# Mutating an antibody Fv against a bacterial BON domain-containing protein

The antibody Fv studied here covers a largely helical surface of a bacterial BON domain-containing protein. Hydrophobic side chains lie there among charged and polar ones, with short loops alongside.

Target sequence: MVAPGAVEVFGRVQEALRKTGLASLRDLQVQESEEVVVVSGSVPSFYCKQVAQETVVAAASGRRIVIQITVEPPLASLPIPNER

Starting Fv: VH: QVQLQQSGAEVKKPGSSVKVSCKASGGTLSKFGISWVRQAPGQGLEWMGGIVLIFGFENYAQKFQGRVTITADESTSTAYMELSSLRSEDTAVYYCAQPQGFILVLAYWGKGTLVTVSS VL: SYVLTQPPSASGTPGQRVAISCSGSNSNIRYSDVHWYQQLPGAAPKLLIYSNDERPSGVPDRFSGSNSGTSASLAISRLQSEDEADYYCAALDFYRVIWVFGGGTKVTVL

Predicted starting complex, target first:
């Protein structure tokens, strides 16, 4: 028997991350482990991580959350000294 | 659903300041951001800056840095944009806009406030 | 100049399909969703497409969005006279935490 709300919380967290407007948040993995919601993966900036954390906390309402998100700026988005 | 109500049109002299208000009704100011976007006559949309209430910071386009101040009063659900040292090229319609919930898109827009800067 | 690049104009006759491109970069469209706004004459902008391809309630299904890499496209199928407007793409620059817009595309229905 599935505990009430477990499937709804997981789906709600995934949908909330999908709809933030930050495409990198769709690539985050959302898993349920021992009554916690685990969110893992990488994002290109600290702002993206902050949005993801606040989004997950709000969407997971009443569940324990483990955030395992790293910040990994993509090399192609950073200026190279020769600017072109 | 939220509606953004902006203060009325203003006529200003060069060198002065203007402060435009934007009140959320039927809802509250978005925690993820209140943005100000302007549109000069015949021109496109130009983002000026915004305030992100949940993270406690303001950010401004470089063009306006030092001249624009964006604030919010959560108790009245009202945001403000003040633009100083006005020039004739600041004549524009000024819009406030905000997201819906945790979707960062600027989903709700005010009707705009015409600010005319002339001698 | 505008950070996102759009054609300044597009036109079609009623019933045709019109597409509007939006070109960005790795600091915006590559890692942030593209949103599209319709601005009718004399009106404030209105959200038309969000999160690349989602339509808000009340937006007809003849409006659609897509993206690939650092570019996006808005398509208007079964073009109608009421679609004559300016259309803007927008995305968040996730490093600077600023909104960047395209310069707008005036769609004319012939």
């Amino acid at each position: 028997m599935v505990a009430p709300g477990a499937v709804e919380v997981f789906g709600r967290v995934q949908e909330a991350l999908r709809k933030t407007g930050l495409a990198s948040l769709r690539d985050l993995q959302v898993q349920e482990s021992e009554e916690v919601v685990v969110v893992s993966g990488s994002v290109p900036s600290f702002y993206c991580k902050q949005v993801a954390q606040e989004t997950v906390v709000a969407a997971a309402s009443g569940r324990r959350i483990v955030i395992q998100i790293t910040v990994e700026p993509p090399l192609a988005s950073l200026p190279i000294p020769n600017e072109r | 659903q939220v509606q953004l109500q902006q203060s009325g049109a203003e006529v200003k002299k060069p060198g002065s300041s203007v402060k435009v208000s934007c009140k959320a009704s039927g809802g509250t100011l978005s925690k993820f951001g209140i943005s100000w976007v302007r549109q000069a006559p015949g021109q496109g949309l130009e983002w000026m800056g915004g305030i992100v209430l949940i993270f406690g910071f303001e950010n401004y386009a470089q063009k306006f840095q030092g001249r624009v101040t964006i604030t919010a009063d959560e108790s009245t659900s009202t945001a403000y944009m003040e633009l100083s040292s006005l020039r004739s090229e600041d004549t524009a319609v000024y819009y406030c806009a905000q997201p819906q919930g945790f979707i960062l898109v600027l989903a709700y827009w005010g009707k705009g406030t015409l600010v005319t800067v002339s001698s | 100049s505008y950070v996102l690049t759009q054609p300044p104009s597009a036109s079609g006759t009623p019933g045709q399909r019109v597409a509007i491109s939006c070109s960005g970069s790795n600091s915006n469209i590559r890692y942030s969703d593209v949103h599209w706004y319709q601005q009718l004459p004399g009106a404030a902008p209105k959200l038309l497409i969000y999160s690349n391809d989602e339509r808000p309630s009340g937006v007809p299904d003849r409006f659609s969005g897509s993206n690939s890499g650092t570019s996006a496209s808005l398509a208007i199928s079964r073009l109608q006279s009421e679609d004559e407007a300016d259309y803007y793409c927008a995305a968040l620059d996730f490093y600077r935490v600023i909104w960047v817009f395209g310069g707008g595309t005036k769609v004319t229905v012939l």

All structures and effects described are computational predictions, not measurements. Heavy and light chain residues carry the prefixes H: and L:, target residues carry none, and numbering is sequential along each chain.

## 1. L:N26D

The L:N26D design is set against the starting Fv, and its predicted binding is indistinguishable. In CDR-L1, L:Asn26 only grazes Ala76, and the aspartate makes no lasting contact. Nearby, L:Tyr31 loses its packing on Pro44, at no evident cost. The starting Fv remains the running best.

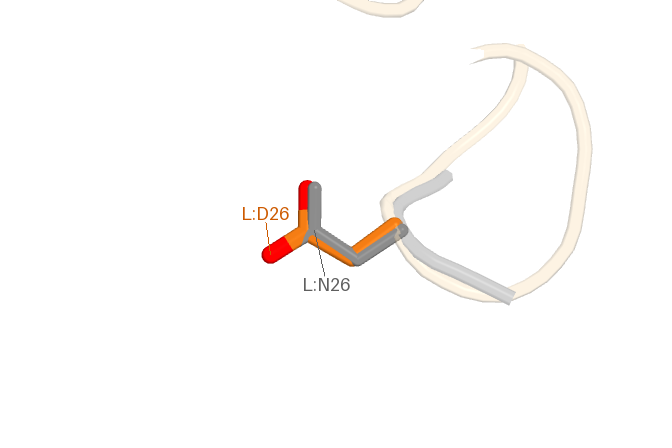
L:N26D is shown with the old binder overlaid on the new pose, the old side chain gray and the new orange; target residues, blue elsewhere, are too distant to draw. These views use one predicted model apiece and draw its polar contacts as dashes; the text follows the consensus of the predictions, so the two can differ.

## 2. L:L92I

With L:L92I, the binder is predicted to hold the target less firmly. L:Leu92 in CDR-L3 packs against the ring of Tyr47. Isoleucine branches closer to the backbone and may fit less well in this setting, but the mutant cannot be placed reliably. Leucine stays.

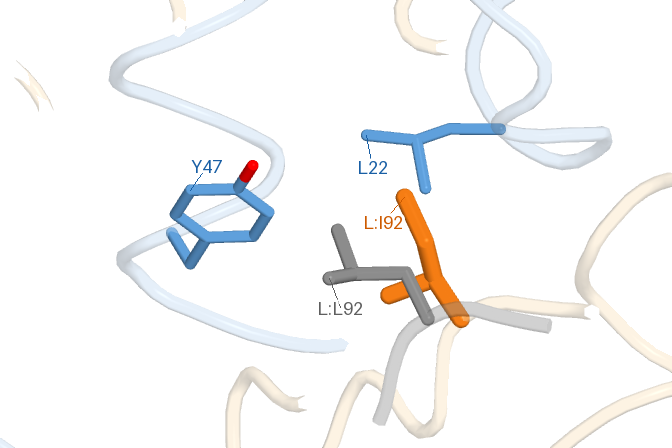
L:L92I is shown with Leu22 and Tyr47.

## 3. H:L104A

Applied to the running best, H:L104A is predicted to disfavor binding. H:Leu104 in CDR-H3 forms a backbone hydrogen bond with Thr20 and packs against Thr20, Leu22 and Val51. The mutant's pose is uncertain, but a methyl group probably cannot fill this hydrophobic site. The mutation is dropped.

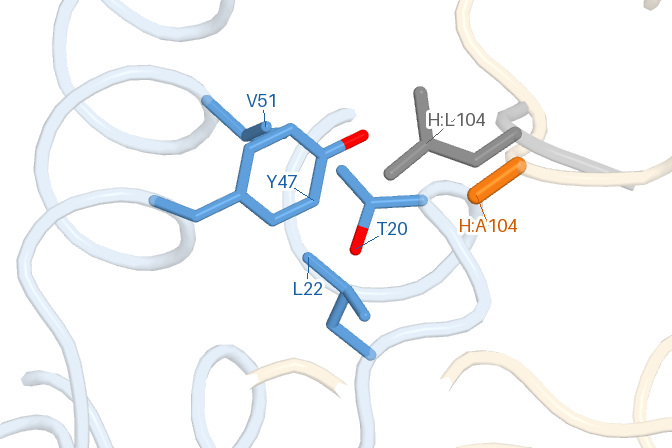
H:L104A is shown with Thr20, Leu22, Tyr47 and Val51.

## 4. H:I103P and L:L92F

The design combining H:I103P and L:L92F is inferior to the running best in predicted binding. H:Ile103 in CDR-H3 rests on Lys19, and L:Leu92 on Tyr47. Proline could distort the heavy chain loop, and phenylalanine could crowd the tyrosine. No dependable pose emerges, and the two effects cannot be separated. Neither mutation is kept.

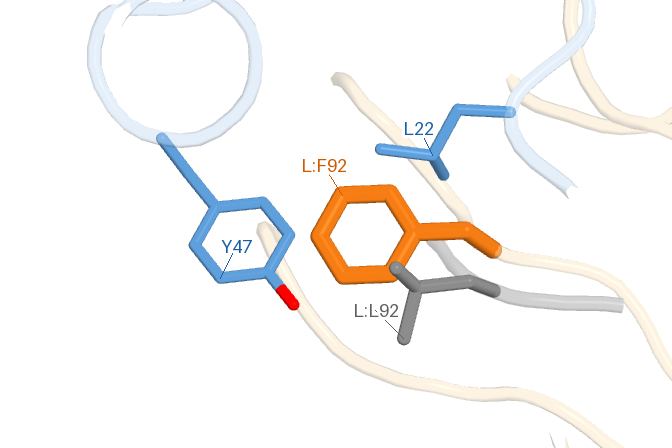
L:L92F is shown with Leu22 and Tyr47.

## 5. L:D33N

With L:D33N, the predicted hold on the target weakens. L:Asp33 in CDR-L1 packs on Gly21, shares a backbone hydrogen bond with it, and forms a salt bridge with Arg26. Asparagine is similar in shape but neutral, so the missing charge is a plausible cause, although the mutant's placement is unresolved. Aspartate is retained.

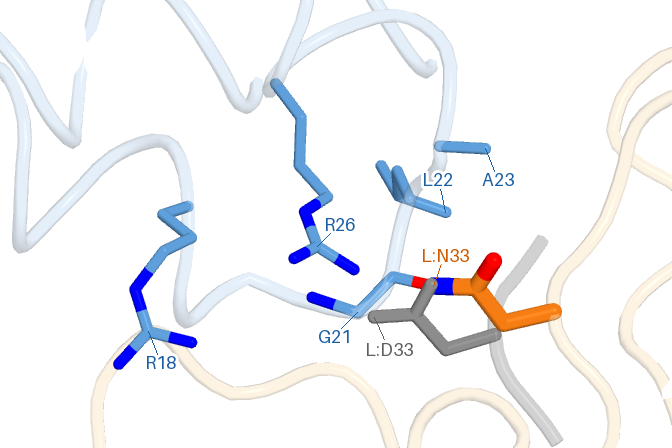
L:D33N is shown with Arg18, Gly21, Leu22, Ala23 and Arg26.

## 6. H:I54L and H:P99N

Applied together, H:I54L and H:P99N are predicted to favor binding. In CDR-H2, H:Leu54 packs against the target's Glu54 as the isoleucine did. In CDR-H3, neither H:Pro99 nor H:Asn99 touches the target consistently. These contacts do not explain the gain, which cannot be assigned to either mutation alone. Both enter the running best.

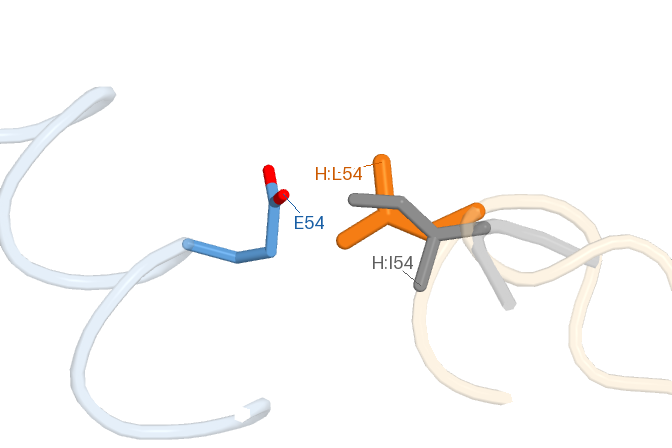
H:I54L is shown with the target's Glu54.

## 7. H:F32L

The H:F32L design is compared with the running best, and its predicted binding is far superior. H:Phe32 in CDR-H1 touched Glu54 in the starting Fv but has no stable target contact in the running best, and the leucine has none either. However, H:Phe102 in CDR-H3 now packs on Glu54. The smaller side chain may therefore act indirectly, giving that loop room to settle against the helix. The mutation is carried forward.

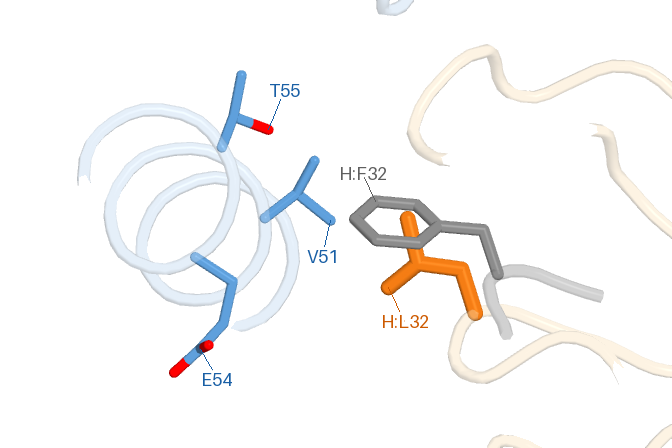
H:F32L is shown with Val51, Glu54 and Thr55.

## 8. H:F55I and L:S51E

With H:F55I and L:S51E, the binder is expected to hold the target far less firmly. H:Phe55 in CDR-H2 lies across Tyr47, Gln50 and Val51, while L:Ser51 in CDR-L2 just brushes Lys19. Isoleucine offers less packing surface than the ring, and glutamate, though complementary to lysine, is costly to bury. Either could contribute, and there is no trustworthy pose to examine. Both are discarded.

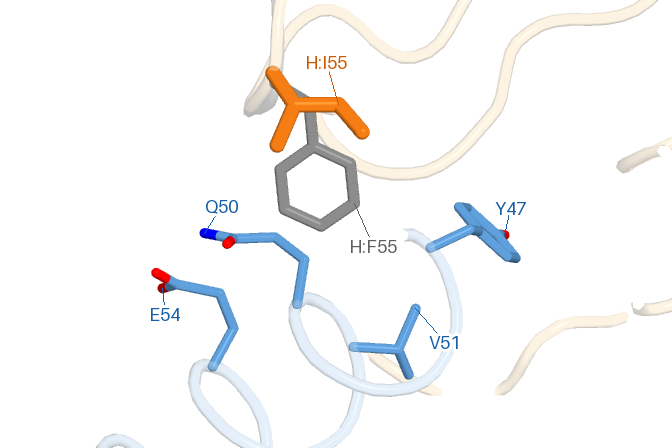
H:F55I is shown with Tyr47, Gln50, Val51 and Glu54.

## 9. H:L104P and L:V97A

In the prediction, H:L104P with L:V97A strongly disfavors binding. In the running best, H:Leu104 keeps its backbone bond to Thr20 and packs on Thr20, Leu22 and Tyr47, while L:Val97 in CDR-L3 also meets Tyr47. Proline constrains the backbone and lacks an amide hydrogen, and alanine shortens the reach toward the tyrosine. The pose is uncertain, and neither mutation can be singled out. The running best is unchanged.

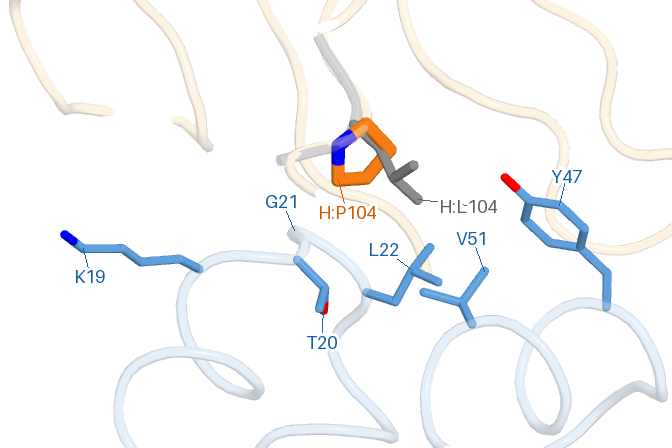
H:L104P is shown with Lys19, Thr20, Gly21, Leu22, Tyr47 and Val51.

## 10. H:L104I

Set against the running best, the H:L104I design shows inferior predicted binding. Isoleucine preserves the backbone bond and packing with Thr20 but no longer reaches Leu22 or Tyr47. Together with the alanine result, this suggests that the site needs leucine's shape as well as its hydrophobicity. Leucine stays.

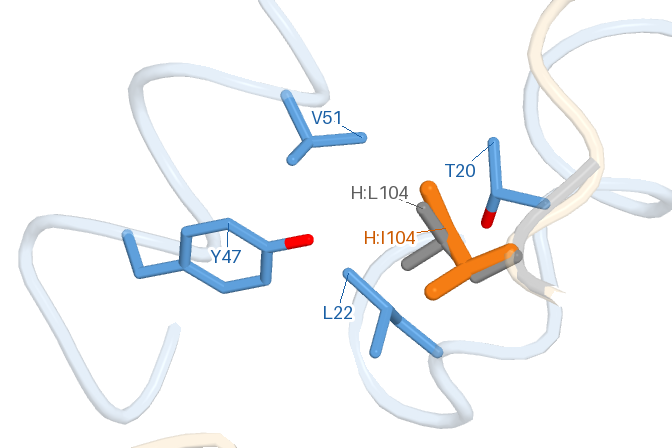
H:L104I is shown with Thr20, Leu22, Tyr47 and Val51.

## 11. H:F55V

With H:F55V, the modelled grip on the target loosens. Valine retains the contact with Gln50 but loses Tyr47 and Val51, and the binder shifts position. A broad ring seems necessary to span this face of the helix, consistent with design 8. The mutation is not kept.

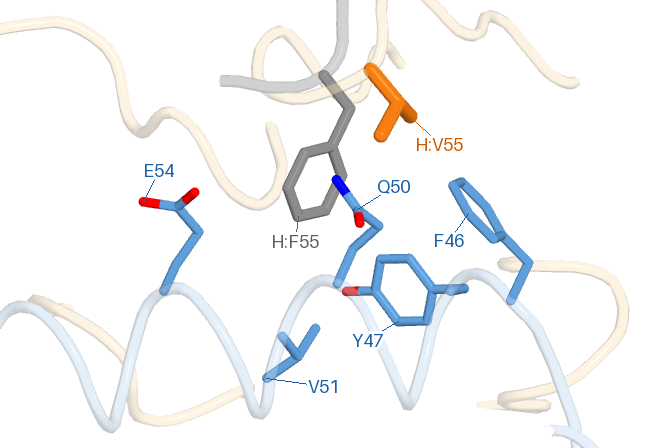
H:F55V is shown with Phe46, Tyr47, Gln50, Val51 and Glu54.

## 12. L:F94V

Applied to the running best, L:F94V is predicted to favor binding. L:Phe94 in CDR-L3 packs on Pro44 and Cys48. Valine keeps Cys48 and restores a backbone hydrogen bond to Ser45 seen in the starting Fv, while L:Tyr95 takes over the packing on Pro44. Less bulk may let the two loops fit more closely. This design becomes the running best.

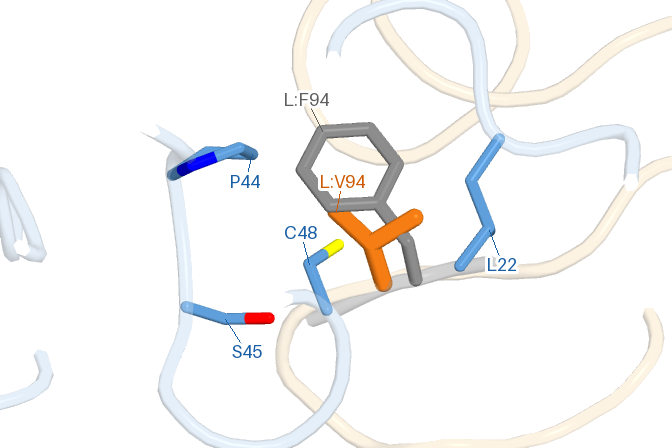
L:F94V is shown with Leu22, Pro44, Ser45 and Cys48.

## 13. L:L92I

The L:L92I design, made from the current running best, is about equal to it in predicted binding. Where leucine packs on Tyr47, isoleucine only skims Tyr47 and Leu22. H:Phe102 also loses Glu54 and Thr55, and H:Leu104 loses Tyr47. The contacts do not explain why these losses are tolerated, but comparison with design 2 suggests that the mutation's cost depends on the surrounding sequence. Leucine is retained.

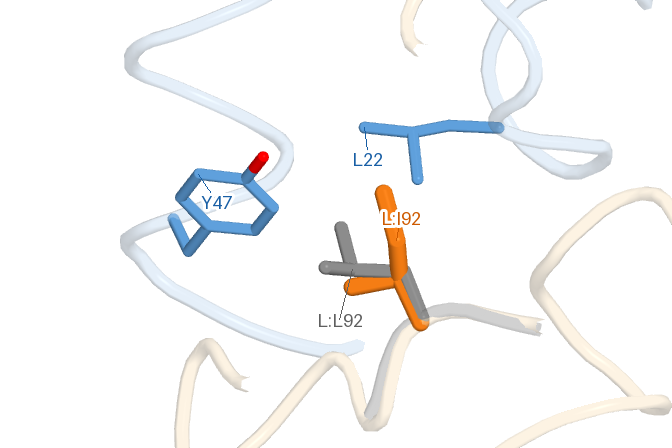
L:L92I is shown with Leu22 and Tyr47, the old binder overlaid on the new pose.

## 14. L:Y95F

With L:Y95F, the binder is predicted to hold the target more firmly. L:Tyr95 in CDR-L3 packs on Pro44, Ser45 and Pro74, and phenylalanine keeps these contacts while adding Ser77. Prolines pack well against aromatic rings, and removing the hydroxyl may allow a closer fit without burying a polar group. The mutation joins the running best.

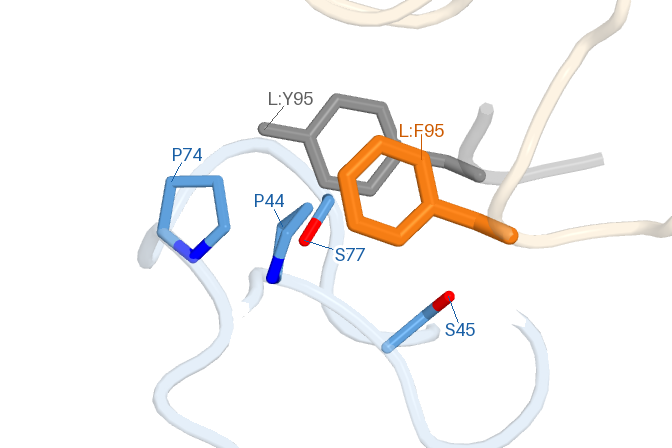
L:Y95F is shown with Pro44, Ser45, Pro74 and Ser77.

## 15. L:D33N

Applied to the current running best, L:D33N is predicted to disfavor binding strongly. Asparagine preserves the backbone bond and packing with Gly21, but the salt bridge to Arg26 becomes a hydrogen bond from a neutral side chain. With the other local contacts intact, the charge itself appears to matter, in agreement with design 5. Aspartate stays.

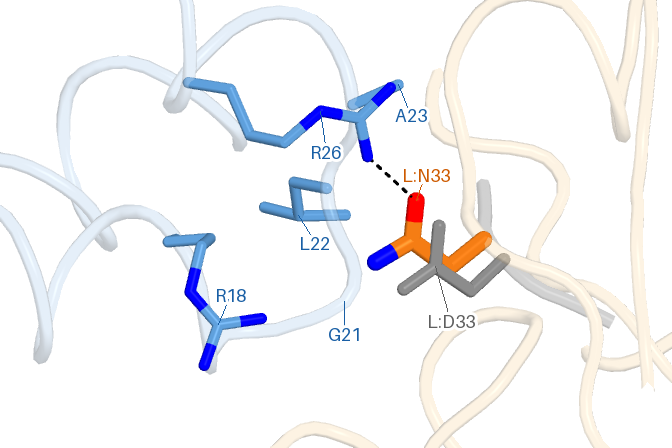
L:D33N is shown with Arg18, Gly21, Leu22, Ala23 and Arg26.

## What the target asks of a binder

The best overall is design 14, which carries H:F32L, H:I54L, H:P99N, L:F94V and L:Y95F. Its interface is modelled with confidence, and its predicted binding is far better than that of the starting Fv.

Final Fv: VH: QVQLQQSGAEVKKPGSSVKVSCKASGGTLSKLGISWVRQAPGQGLEWMGGIVLLFGFENYAQKFQGRVTITADESTSTAYMELSSLRSEDTAVYYCAQNQGFILVLAYWGKGTLVTVSS VL: SYVLTQPPSASGTPGQRVAISCSGSNSNIRYSDVHWYQQLPGAAPKLLIYSNDERPSGVPDRFSGSNSGTSASLAISRLQSEDEADYYCAALDVFRVIWVFGGGTKVTVL

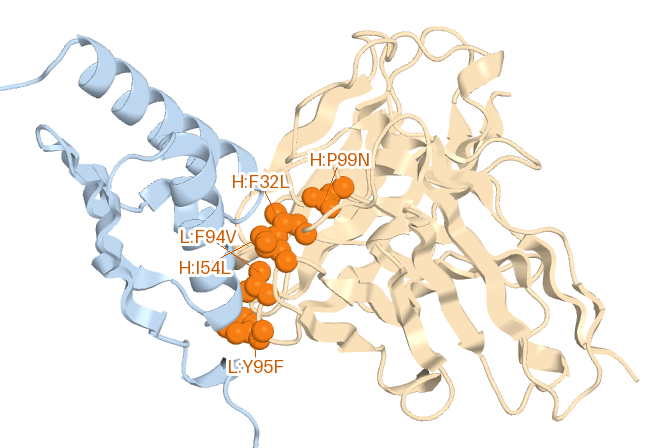
The final complex is shown with the target pale blue, the binder pale orange and the mutated side chains as orange spheres.

The predictions favor a hydrophobic center around Leu22, Tyr47 and Val51, met by H:Leu104 and the aromatic H:Phe55, with L:Leu92 and L:Val97 also against the tyrosine. Backbone hydrogen bonds to Thr20, Gly21, Ala23 and Ser45 accompany this packing, and Arg26 calls for the negative charge of L:Asp33. Near Pro44 and Pro74, compact L:Val94 beside the nonpolar ring of L:Phe95 is preferred. H:Leu32 is favored over phenylalanine, possibly because it helps H:Phe102 reach Glu54.

The predictions argue against shrinking H:Phe55, replacing H:Leu104 with a shorter or β-branched residue, and neutralizing L:Asp33. Proline at H:103 or H:104 also warrants caution, although each was tested only alongside another mutation.